# Mutating a nanobody against LolA

The target was the outer membrane lipoprotein carrier protein LolA from Piscirickettsiaceae.

Target sequence: MSGLKWLISMMAIGLLFASHAFADTAVQTGQAEKTKIYQAWAKTPKTQDFVEARHDTLLDVTSDYQGTFHYQNPQHFSLQYHQPIQGRLSMIGDSVKVDFPDKHWQMPLAQVPDIQAFLNPLQALLSGRPKALEDLYDVRYQALPQNGWQLTYQPKANVILTTHDIIVSGVWQHQKAQVQTIQLNFANGDWRRYRMEP

Starting nanobody, numbered sequentially along the chain: QVQLVESGGGSVQPGGSLRLSCVVSGYTYGIYSIGWFRQVPGKGLEWVSGIIRSSGTTYYADSVKGRFTISQDNAKNTVYLQMNSLKPEDTAMYYCAAFPGGGGFNIDLGYWGKGTQVTVSS

Structure prediction before any mutation:
């Protein structure tokens, strides 16, 4: 049994070690970058201006909105829209409230759990508290060209969420992170993208 | 698109009863819940009642508990609002609305019917 059996065994062992070592190295490298990103992102803003893009998968249409996020706590926050239409989506305790032209209503979150599943991660991210997502999501760091970076949040293996992947991207400037974009992907292929405005 | 058509409105004396119907058609696969709302001219919409399509779980505003009953017939894609012991303050345009599940585009705005008028007066 010649060197071919030896070569196959060494290649199989090497592939297992390389695969394991590569995964461990990537996780450890990503942790240092994630920590720096979280530290730069940790804000307690009362307001945050944004541009929101909404994508309808069935019609293949994207619509853009400009707004301001207002935050007091996880049960009291709002998305105030300014263009193209004025309106407000608010979390108020156990209720969601909508105030748009000809649509002013409030109802229990229990009747619309998918609205809650959208609002909970969104408010955590817009208020600079991404750590709050890690109860339900695994997070992966990736370096991108042009000093870019990306954090990908995927639901943990045994968690079923209507808000599926969340992709946060930004840039490194002089070794400091800038968060630029938050995208929420939904299970049906729809998505919402938030670009932070200065 | 999802379309909603309300019917069954009309005029009734205080203490009377009406049954509203909401027929949902079009792409209904992703609709999670259906609610009834009402609007007095010059005021905002008031949430009245709701139903979760899959479980049949029902919800009511405090102002209508014990008087109104929401129900569904999924074979007909229809939601009903049985309104008993009607009061003058129940006078409004009644709308049904459908809220999608699993989608992000219109999750917070929903799909709305054109409404049916209910008038309670002596």
């Amino acid at each position: 049994m010649s060197g071919l059996k030896w070569l196959i065994s060494m290649m199989a062992i090497g592939l297992l070690f390389a695969s394991h070592a590569f995964a461990d190295t990537a996780v450890q490298t990503g942790q240092a970058e994630k920590t720096k990103i979280y530290q730069a992102w940790a804000k307690t803003p009362k307001t945050q201006d944004f541009v929101e893009a909404r994508h309808d998968t069935l019609l293949d249409v994207t619509s853009d909105y400009q707004g301001t996020f207002h935050y007091q706590n996880p049960q009291h926050f709002s998305l105030q829209y300014h263009q193209p239409i004025q309106g407000r989506l608010s979390m108020i305790g156990d209720s969601v409230k909508v105030d748009f032209p000809d649509k002013h209503w409030q109802m229990p979150l229990a009747q619309v759990p998918d609205i809650q599943a959208f609002l909970n991660p969104l408010q955590a991210l817009l208020s600079g508290r991404p750590k709050a997502l890690e109860d339900l999501y695994d997070v992966r760091y990736q370096a991108l060209p042009q000093n870019g970076w990306q954090l990908t949040y995927q639901p943990k293996a045994n968690v079923i969420l209507t808000t599926h992947d969340i992709i946060v991207s930004g840039v490194w400037q002089h070794q400091k992170a800038q968060v630029q974009t938050i995208q929420l992907n939904f299970a049906n292929g729809d998505w919402r993208r938030y670009r932070m405005e200065p | 698109q999802v379309q909603l058509v309300e019917s069954g409105g009309g005029s009734v004396q205080p203490g009377g009863s009406l049954r509203l119907s909401c027929v949902v058609s079009g792409y209904t696969y992703g609709i999670y819940s259906i609610g009834w709302f009402r609007q007095v001219p010059g005021k905002g919409l008031e949430w009245v009642s709701g139903i979760i399509r899959s479980s049949g779980t029902t919800y009511y505003a405090d102002s209508v508990k014990g008087r109104f009953t929401i129900s569904q017939d999924n074979a007909k894609n229809t939601v009903y609002l049985q309104m008993n012991s009607l009061k003058p303050e129940d006078t409004a345009m009644y709308y049904c609305a459908a809220f999608p599940g699993g989608g992000g585009f219109n999750i917070d705005l929903g799909y709305w019917g054109k409404g049916t008028q209910v008038t309670v007066s002596s």

Every structure and effect described here came from computational prediction, not from measurement.

## 1. P100T and G104P

Both mutations lay in the nanobody's CDR3 loop, where Pro100 grazed LolA's Asp114 and the Gly104 backbone hydrogen-bonded to LolA's Asp190 and Arg192. Given P100T and G104P, the variant was expected to bind far more weakly than the parent sequence.

No reliable binding mode emerged. Proline restricts the backbone and lacks an amide hydrogen, so it may have disrupted the bonds at position 104, although P100T could also have contributed.

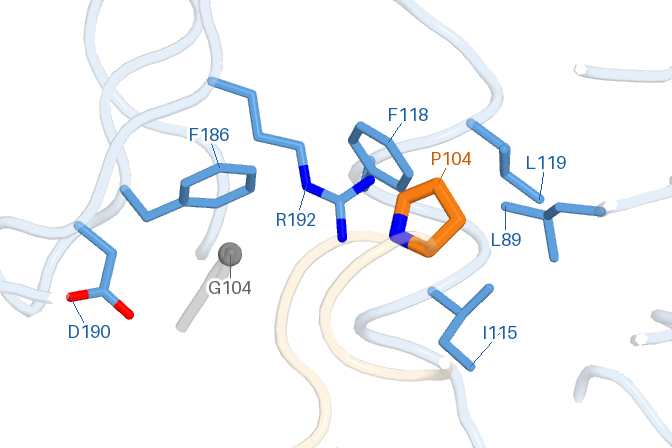
G104P overlaid on the parent pose near LolA's Asp190 and Arg192, with the old side chain gray, the new one orange and target residues blue. In every panel, a dashed line is a polar contact in that particular model; the text counts only contacts that most of the models share.

## 2. S33G and D108N

Ser33 in CDR1 brushed LolA's Gln111 and Val112, while Asp108 in CDR3 formed salt bridges with LolA's Arg54 and Arg192. Together, S33G and D108N were predicted to be strongly affinity-reducing.

The nanobody could not be placed with confidence. Neutral asparagine cannot form salt bridges, a plausible cost that was not separated from the loss of the serine.

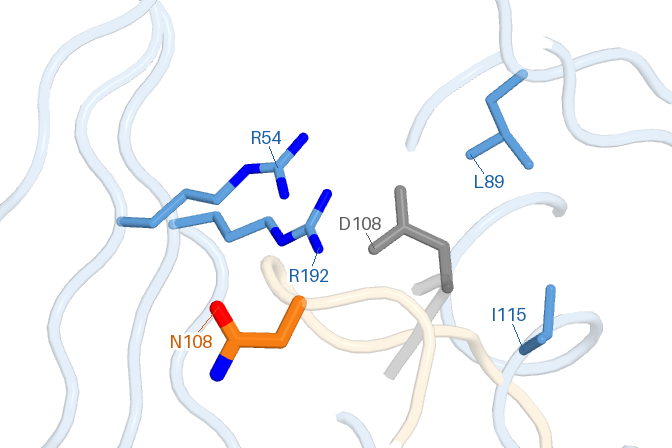
D108N overlaid on the parent pose near LolA's Arg54, Leu89 and Arg192.

## 3. F99Y

Phe99 in CDR3 rested against LolA's Trp105, Met107 and Val112. The modelled complex bearing F99Y was likely much looser than with the parent sequence.

The binder shifted, and Tyr99 lay against target residues 112 to 114, hydrogen-bonding to Asp114. The binder's Asp108 traded its salt bridge with Arg54 for one with LolA's Lys103. The added hydroxyl probably suited the nonpolar patch poorly.

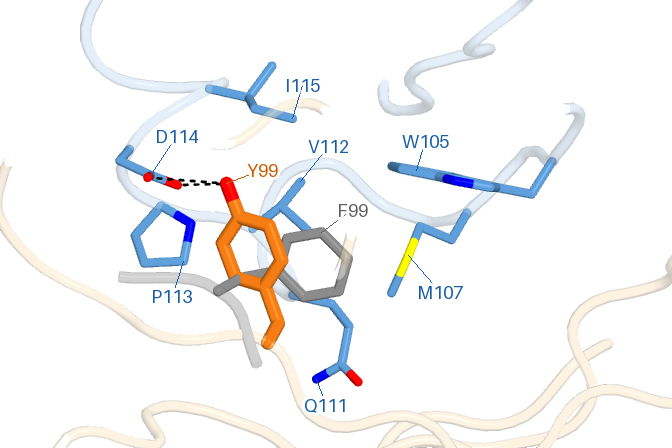
F99Y among LolA's Trp105, Met107, Val112 and Asp114.

## 4. S33G and I107L

The binder's Ser33 lightly touched LolA's Gln111 and Val112, and Ile107 in CDR3 contacted LolA's Asp114, Ile115 and Phe118. With S33G and I107L, the variant was expected to fall far short of the parent sequence in binding.

Its pose was uncertain. Since leucine keeps isoleucine's size and hydrophobicity, suspicion fell on S33G, shared with variant 2, though the altered branching might also have mattered.

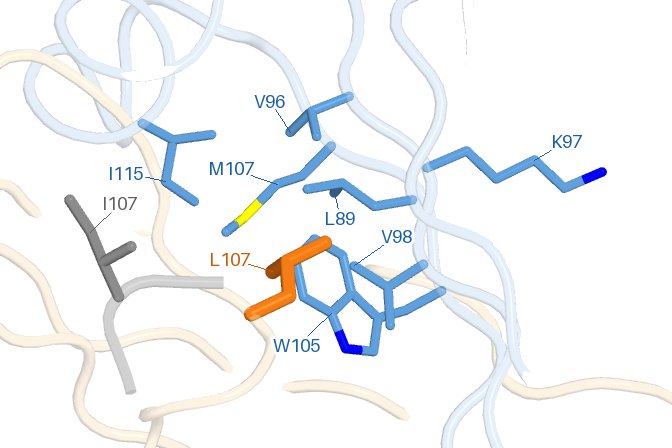
I107L overlaid on the parent pose near LolA's Leu89, Val98 and Ile115.

## 5. Y59S and I107T

Tyr59 in CDR2 leaned on LolA's Ala110 and Gln111, and the binder's Ile107 on LolA's Asp114, Ile115 and Phe118. The Y59S and I107T pair was predicted to enhance affinity, and this variant became the parent sequence.

In a shifted pose, Ser59 hydrogen-bonded to Gln111, Thr107 had no stable partner, and the binder's Asp108 lost its salt bridge to Arg192. The new hydrogen bond may have helped, but the contacts did not readily explain the gain.

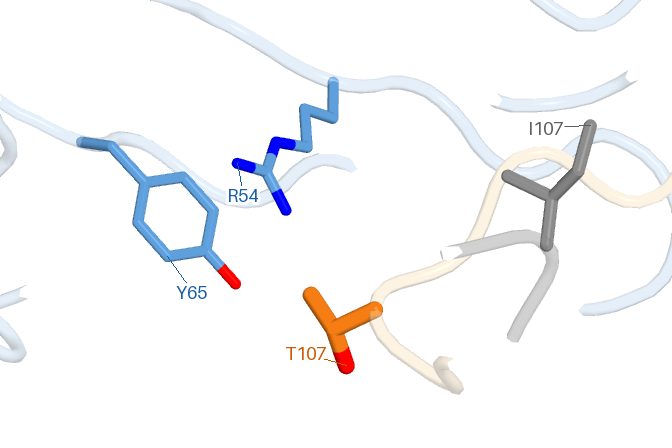
I107T near LolA's Arg54 and Tyr65, with the earlier binder overlaid on the new pose.

## 6. I51S and G103D

Ile51 in CDR2 skimmed LolA's Gln111, and Gly103 in CDR3 just reached LolA's Asp114 and Asn188. The computed complex bearing I51S and G103D was likely looser than with the parent sequence.

The Ser51 backbone bonded to Gln111, while the binder's Ser59 lost its bond there. Asp103 gained a backbone bond to LolA's Arg192 but sat against LolA's Asp190, so charge repulsion may have contributed.

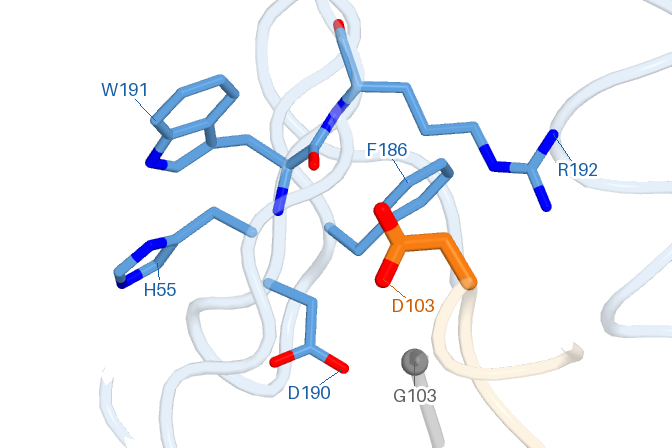
G103D near LolA's Asp190 and Arg192, with the earlier binder overlaid on the new pose.

## 7. G104R and F105D

In CDR3, Gly104 grazed LolA's Asp114, Asn188 and Asp190, while Phe105 lay against Asp114 and bonded to Asp190 through its backbone. Given G104R and F105D, the variant was expected to bind about as well as the parent sequence, which was retained.

Arg104 formed a salt bridge with Asp190 and contacted LolA's Leu58 and Asn188, whereas Asp105 made little contact. A favorable charge pair may have offset the loss of the ring.

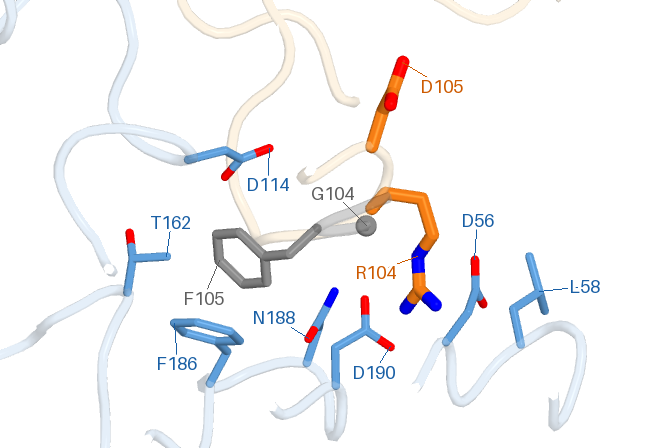
G104R and F105D near LolA's Leu58, Asp114, Asn188 and Asp190.

## 8. F99S

The binder's Phe99 still covered LolA's Trp105, Met107 and Val112. F99S was predicted to be a sharply affinity-reducing change.

No dependable pose was found. Serine was probably too small and polar to replace a ring on this hydrophobic surface.

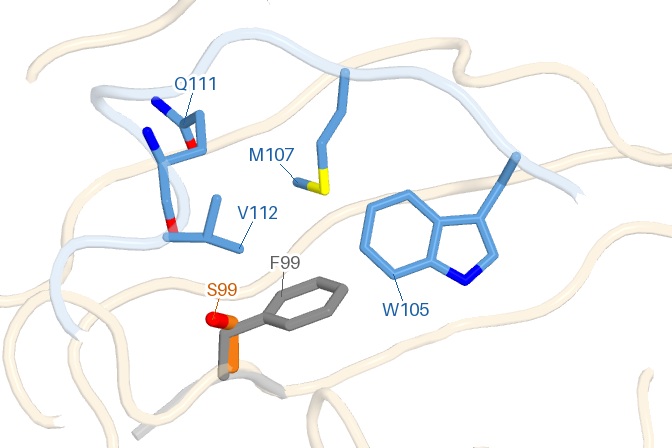
F99S overlaid on the parent pose near LolA's Trp105, Met107 and Val112.

## 9. G103E and L109F

In CDR3, Gly103 brushed LolA's Asp114 and Asn188, and Leu109 rested on LolA's Lys103. The modelled complex bearing G103E and L109F was likely about as tight as with the parent sequence, and neither mutation was kept.

Phe109 reached LolA's Val98, Phe100, Lys103 and Trp105, but Glu103 approached the target's Asp56 and Asp190. Broader packing and charge repulsion may have cancelled out.

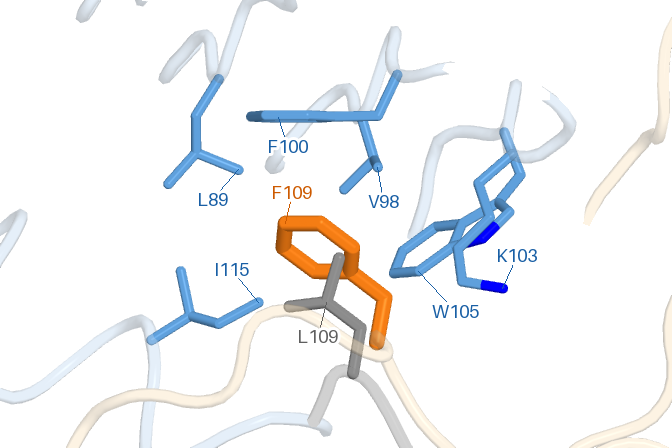
L109F among LolA's Val98, Phe100, Lys103 and Trp105.

## 10. F99Q and T107R

The binder's Phe99 sat on LolA's Trp105, Met107 and Val112, while its Thr107 had no consistent partner. Given F99Q and T107R, binding was expected to fall well below that of the parent sequence.

Arg107 formed salt bridges with LolA's Asp56 and Asp190, but Gln99 hardly engaged the hydrophobic patch. The new charge pairs apparently could not make up for the missing ring.

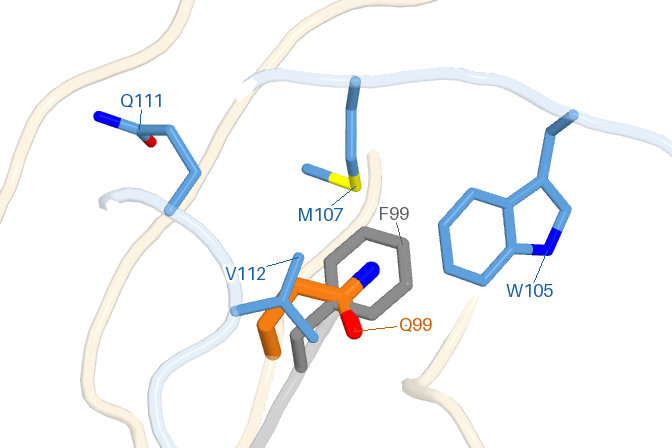
F99Q near LolA's Trp105, Met107, Gln111 and Val112.

## 11. F105Y and L109N

The binder's Phe105 contacted LolA's Asp114 and Asp190, and its Leu109 lay against LolA's Lys103. The F105Y and L109N pair was predicted to be roughly affinity-neutral and was not carried forward.

Tyr105 spread across target residues including Ala117, Thr162 and Phe186, and Asn109 hydrogen-bonded to Lys103. The added contacts brought no clear gain, perhaps because burying polar groups costs them their bonds to water.

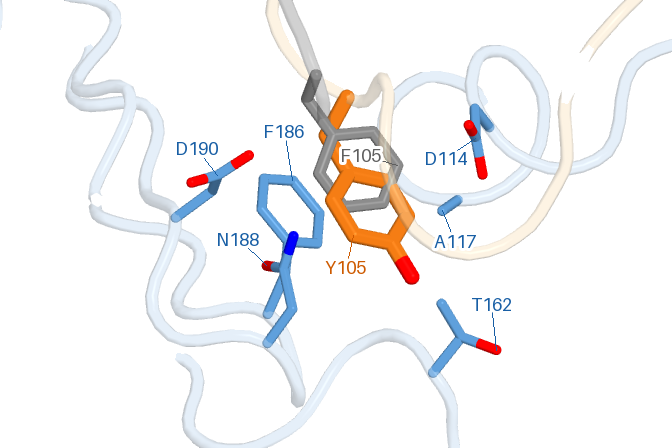
F105Y among LolA's Asp114, Ala117, Thr162 and Phe186.

## 12. S33G

Ser33 in CDR1 now sat against LolA's Gln111 and hydrogen-bonded to its backbone. The computed complex bearing S33G alone was likely far looser than with the parent sequence.

Gly33 made no lasting contact, the pose moved, and the binder's Ser59 also lost its bond to Gln111. The serine probably anchored CDR1, which could also help explain variants 2 and 4.

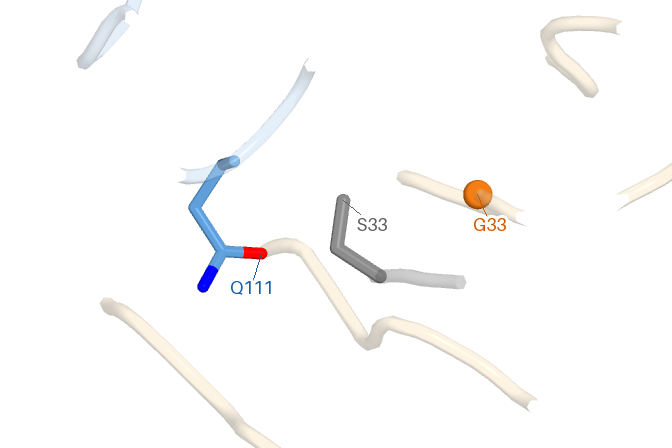
S33G beside LolA's Gln111.

## 13. Y29H and L109I

Tyr29 in CDR1 had no stable target contact, and the binder's Leu109 touched LolA's Lys103. Given Y29H and L109I, the variant was expected to surpass the parent sequence in binding, and it took over that role.

His29 found no regular partner, and Ile109 only skimmed LolA's Val98, Phe100, Lys103 and Trp105. The pose shifted, however, bringing the binder's Tyr27 onto LolA's Leu58 and its Gly103 backbone into a bond with LolA's Asp190. The benefit may have been indirect and could not be assigned to either mutation.

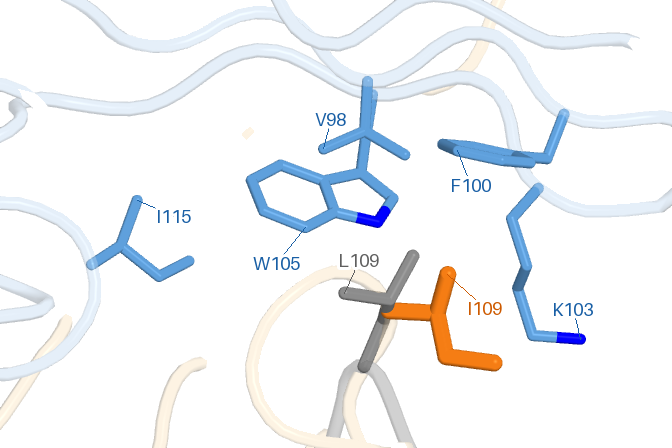
L109I near LolA's Val98, Phe100, Lys103 and Trp105.

## 14. F99W

The binder's Phe99 remained on LolA's Trp105, Met107 and Val112. F99W was predicted to be affinity-enhancing and joined the parent sequence.

Trp99 kept those contacts and reached LolA's Ile115, while the binder's Ile109 gained a backbone bond to Trp105. The larger ring probably filled the hydrophobic patch more completely, without tyrosine's protruding hydroxyl.

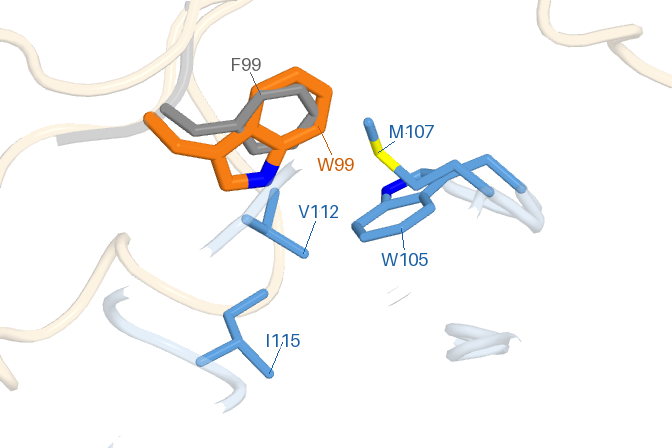
F99W among LolA's Trp105, Met107, Val112 and Ile115.

## 15. Y32F and G103D

Tyr32 in CDR1 rested on LolA's Asp114, and the binder's Gly103 backbone bonded to LolA's Asp190 and Arg192. The modelled complex bearing Y32F and G103D was likely much looser than with the parent sequence.

Phe32 lay on LolA's Pro113 instead, Asp103 came near LolA's Asp56, and the binder's Gly104 and Phe105 lost backbone bonds. As in variant 6, repulsion was a plausible cause, although Y32F may have shared the blame.

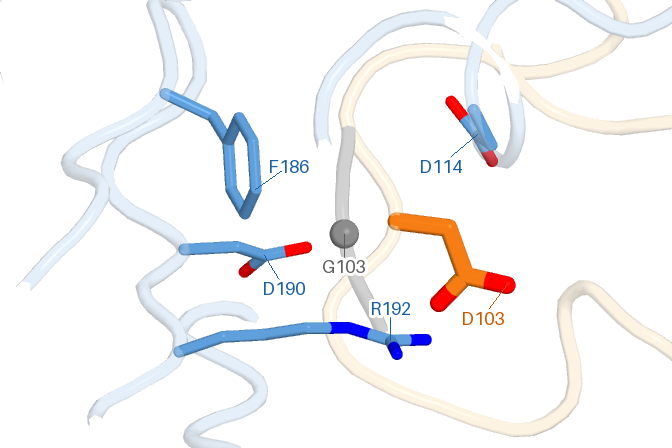
G103D near LolA's Asp114, Phe186, Asp190 and Arg192.

## 16. I52D

Ile52 in CDR2 lay against LolA's Pro113. Given I52D, the variant was expected to bind far less well than the parent sequence.

No convincing placement emerged. Aspartate probably removed a hydrophobic contact and put a charge against the nonpolar proline ring.

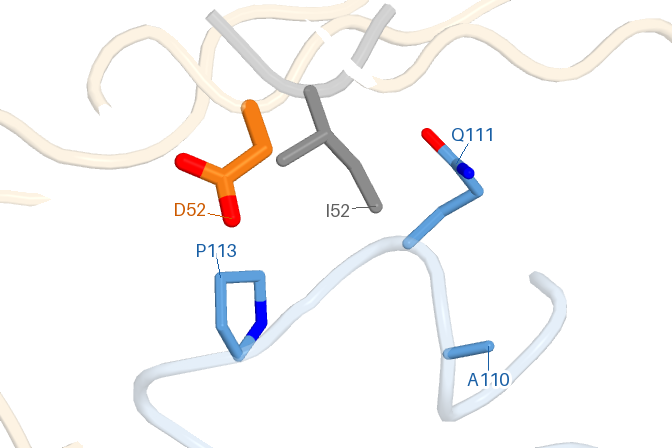
I52D near LolA's Ala110, Gln111 and Pro113.

## 17. G104Q and F105Y

The binder's Gly104 backbone bonded to LolA's Asp190 and Arg192. Its neighbor Phe105 made backbone bonds to LolA's Arg54 and Asp56 and nestled against the target's Leu59, Val61 and Ser63. Together, G104Q and F105Y were predicted to reduce affinity.

The pose changed, with the Gln104 backbone bonding to LolA's Asp114 and Tyr105 occupying the surface it had covered in variant 11. Tyrosine had been tolerated then, so the cost may have come from glutamine or from giving up the loop's newer contacts.

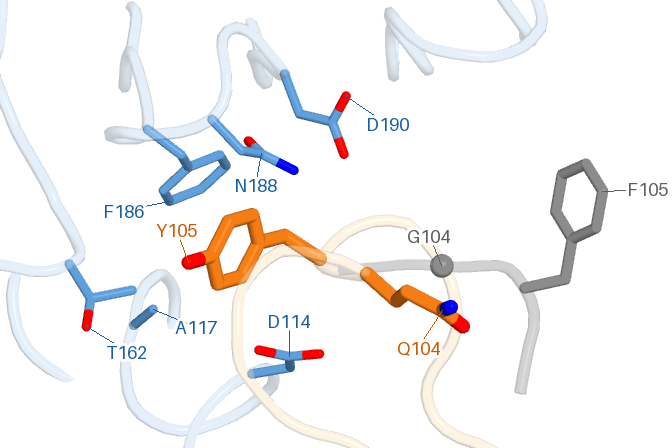
G104Q and F105Y near LolA's Asp114, Phe186 and Asp190, with the earlier binder overlaid on the new pose.

## 18. G50D and G102A

Gly50 in CDR2 grazed LolA's Gln111, and Gly102 in CDR3 lightly touched LolA's Phe186, Asn188 and Asp190. The computed complex bearing G50D and G102A was likely far looser than with the parent sequence.

No trustworthy pose was available to explain this. Either new side chain might have crowded the interface or disfavored a backbone shape that glycine allowed.

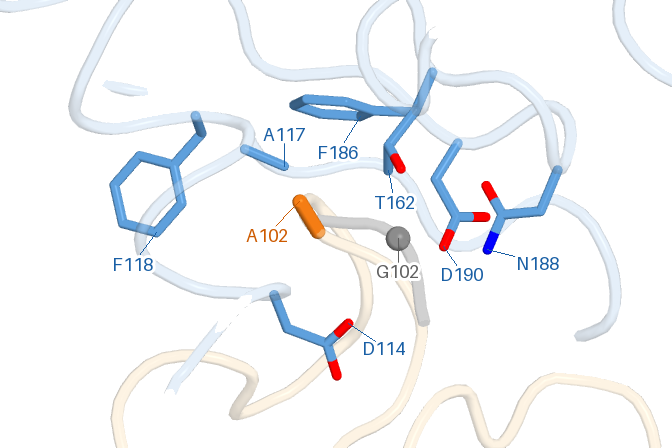
G102A near LolA's Phe186, Asn188 and Asp190.

## The final design and what LolA favored

Variant 14 was the best overall. It carried Y29H, Y59S, F99W, I107T and L109I and was predicted to bind far better than the starting nanobody, with a confidently modelled interface.

Final sequence: QVQLVESGGGSVQPGGSLRLSCVVSGYTHGIYSIGWFRQVPGKGLEWVSGIIRSSGTTSYADSVKGRFTISQDNAKNTVYLQMNSLKPEDTAMYYCAAWPGGGGFNTDIGYWGKGTQVTVSS

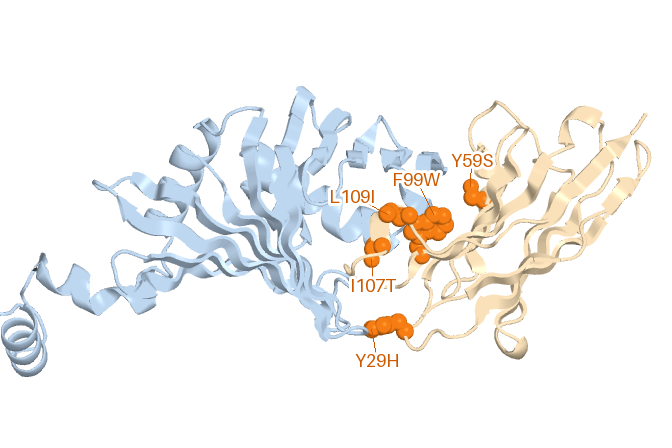
The final complex, with LolA pale blue, the nanobody pale orange and the side chains that differ from the start as orange spheres.

The predictions favored a large, mostly nonpolar ring at binder position 99, preferably tryptophan, against LolA's Trp105, Met107, Val112 and Ile115. They also favored keeping the binder's Ser33 for its bond to LolA's Gln111 backbone, and its hydrophobic Ile52 against LolA's Pro113. The framework's Phe37, Trp47 and Trp112, never mutated, lined the target strand from Lys103 to Pro108.

In CDR3, the favored arrangement had Gly103 and Gly104 bonding through their backbones to LolA's Asp190 and Arg192, Phe105 lying by LolA's Leu59 and Val61, and Asp108 pairing with LolA's Arg54 and Arg192. Binder position 109 appeared tolerant of varied side chains, and His29, Ser59, Thr107 and Ile109 were supported only as parts of double mutations.

The predictions argued against serine or tyrosine at binder position 99, glycine at 33 and aspartate at 52. Less directly, paired mutations argued against glutamine at 99, proline at 104 and aspartate at 103, close to LolA's acidic Asp56 and Asp190.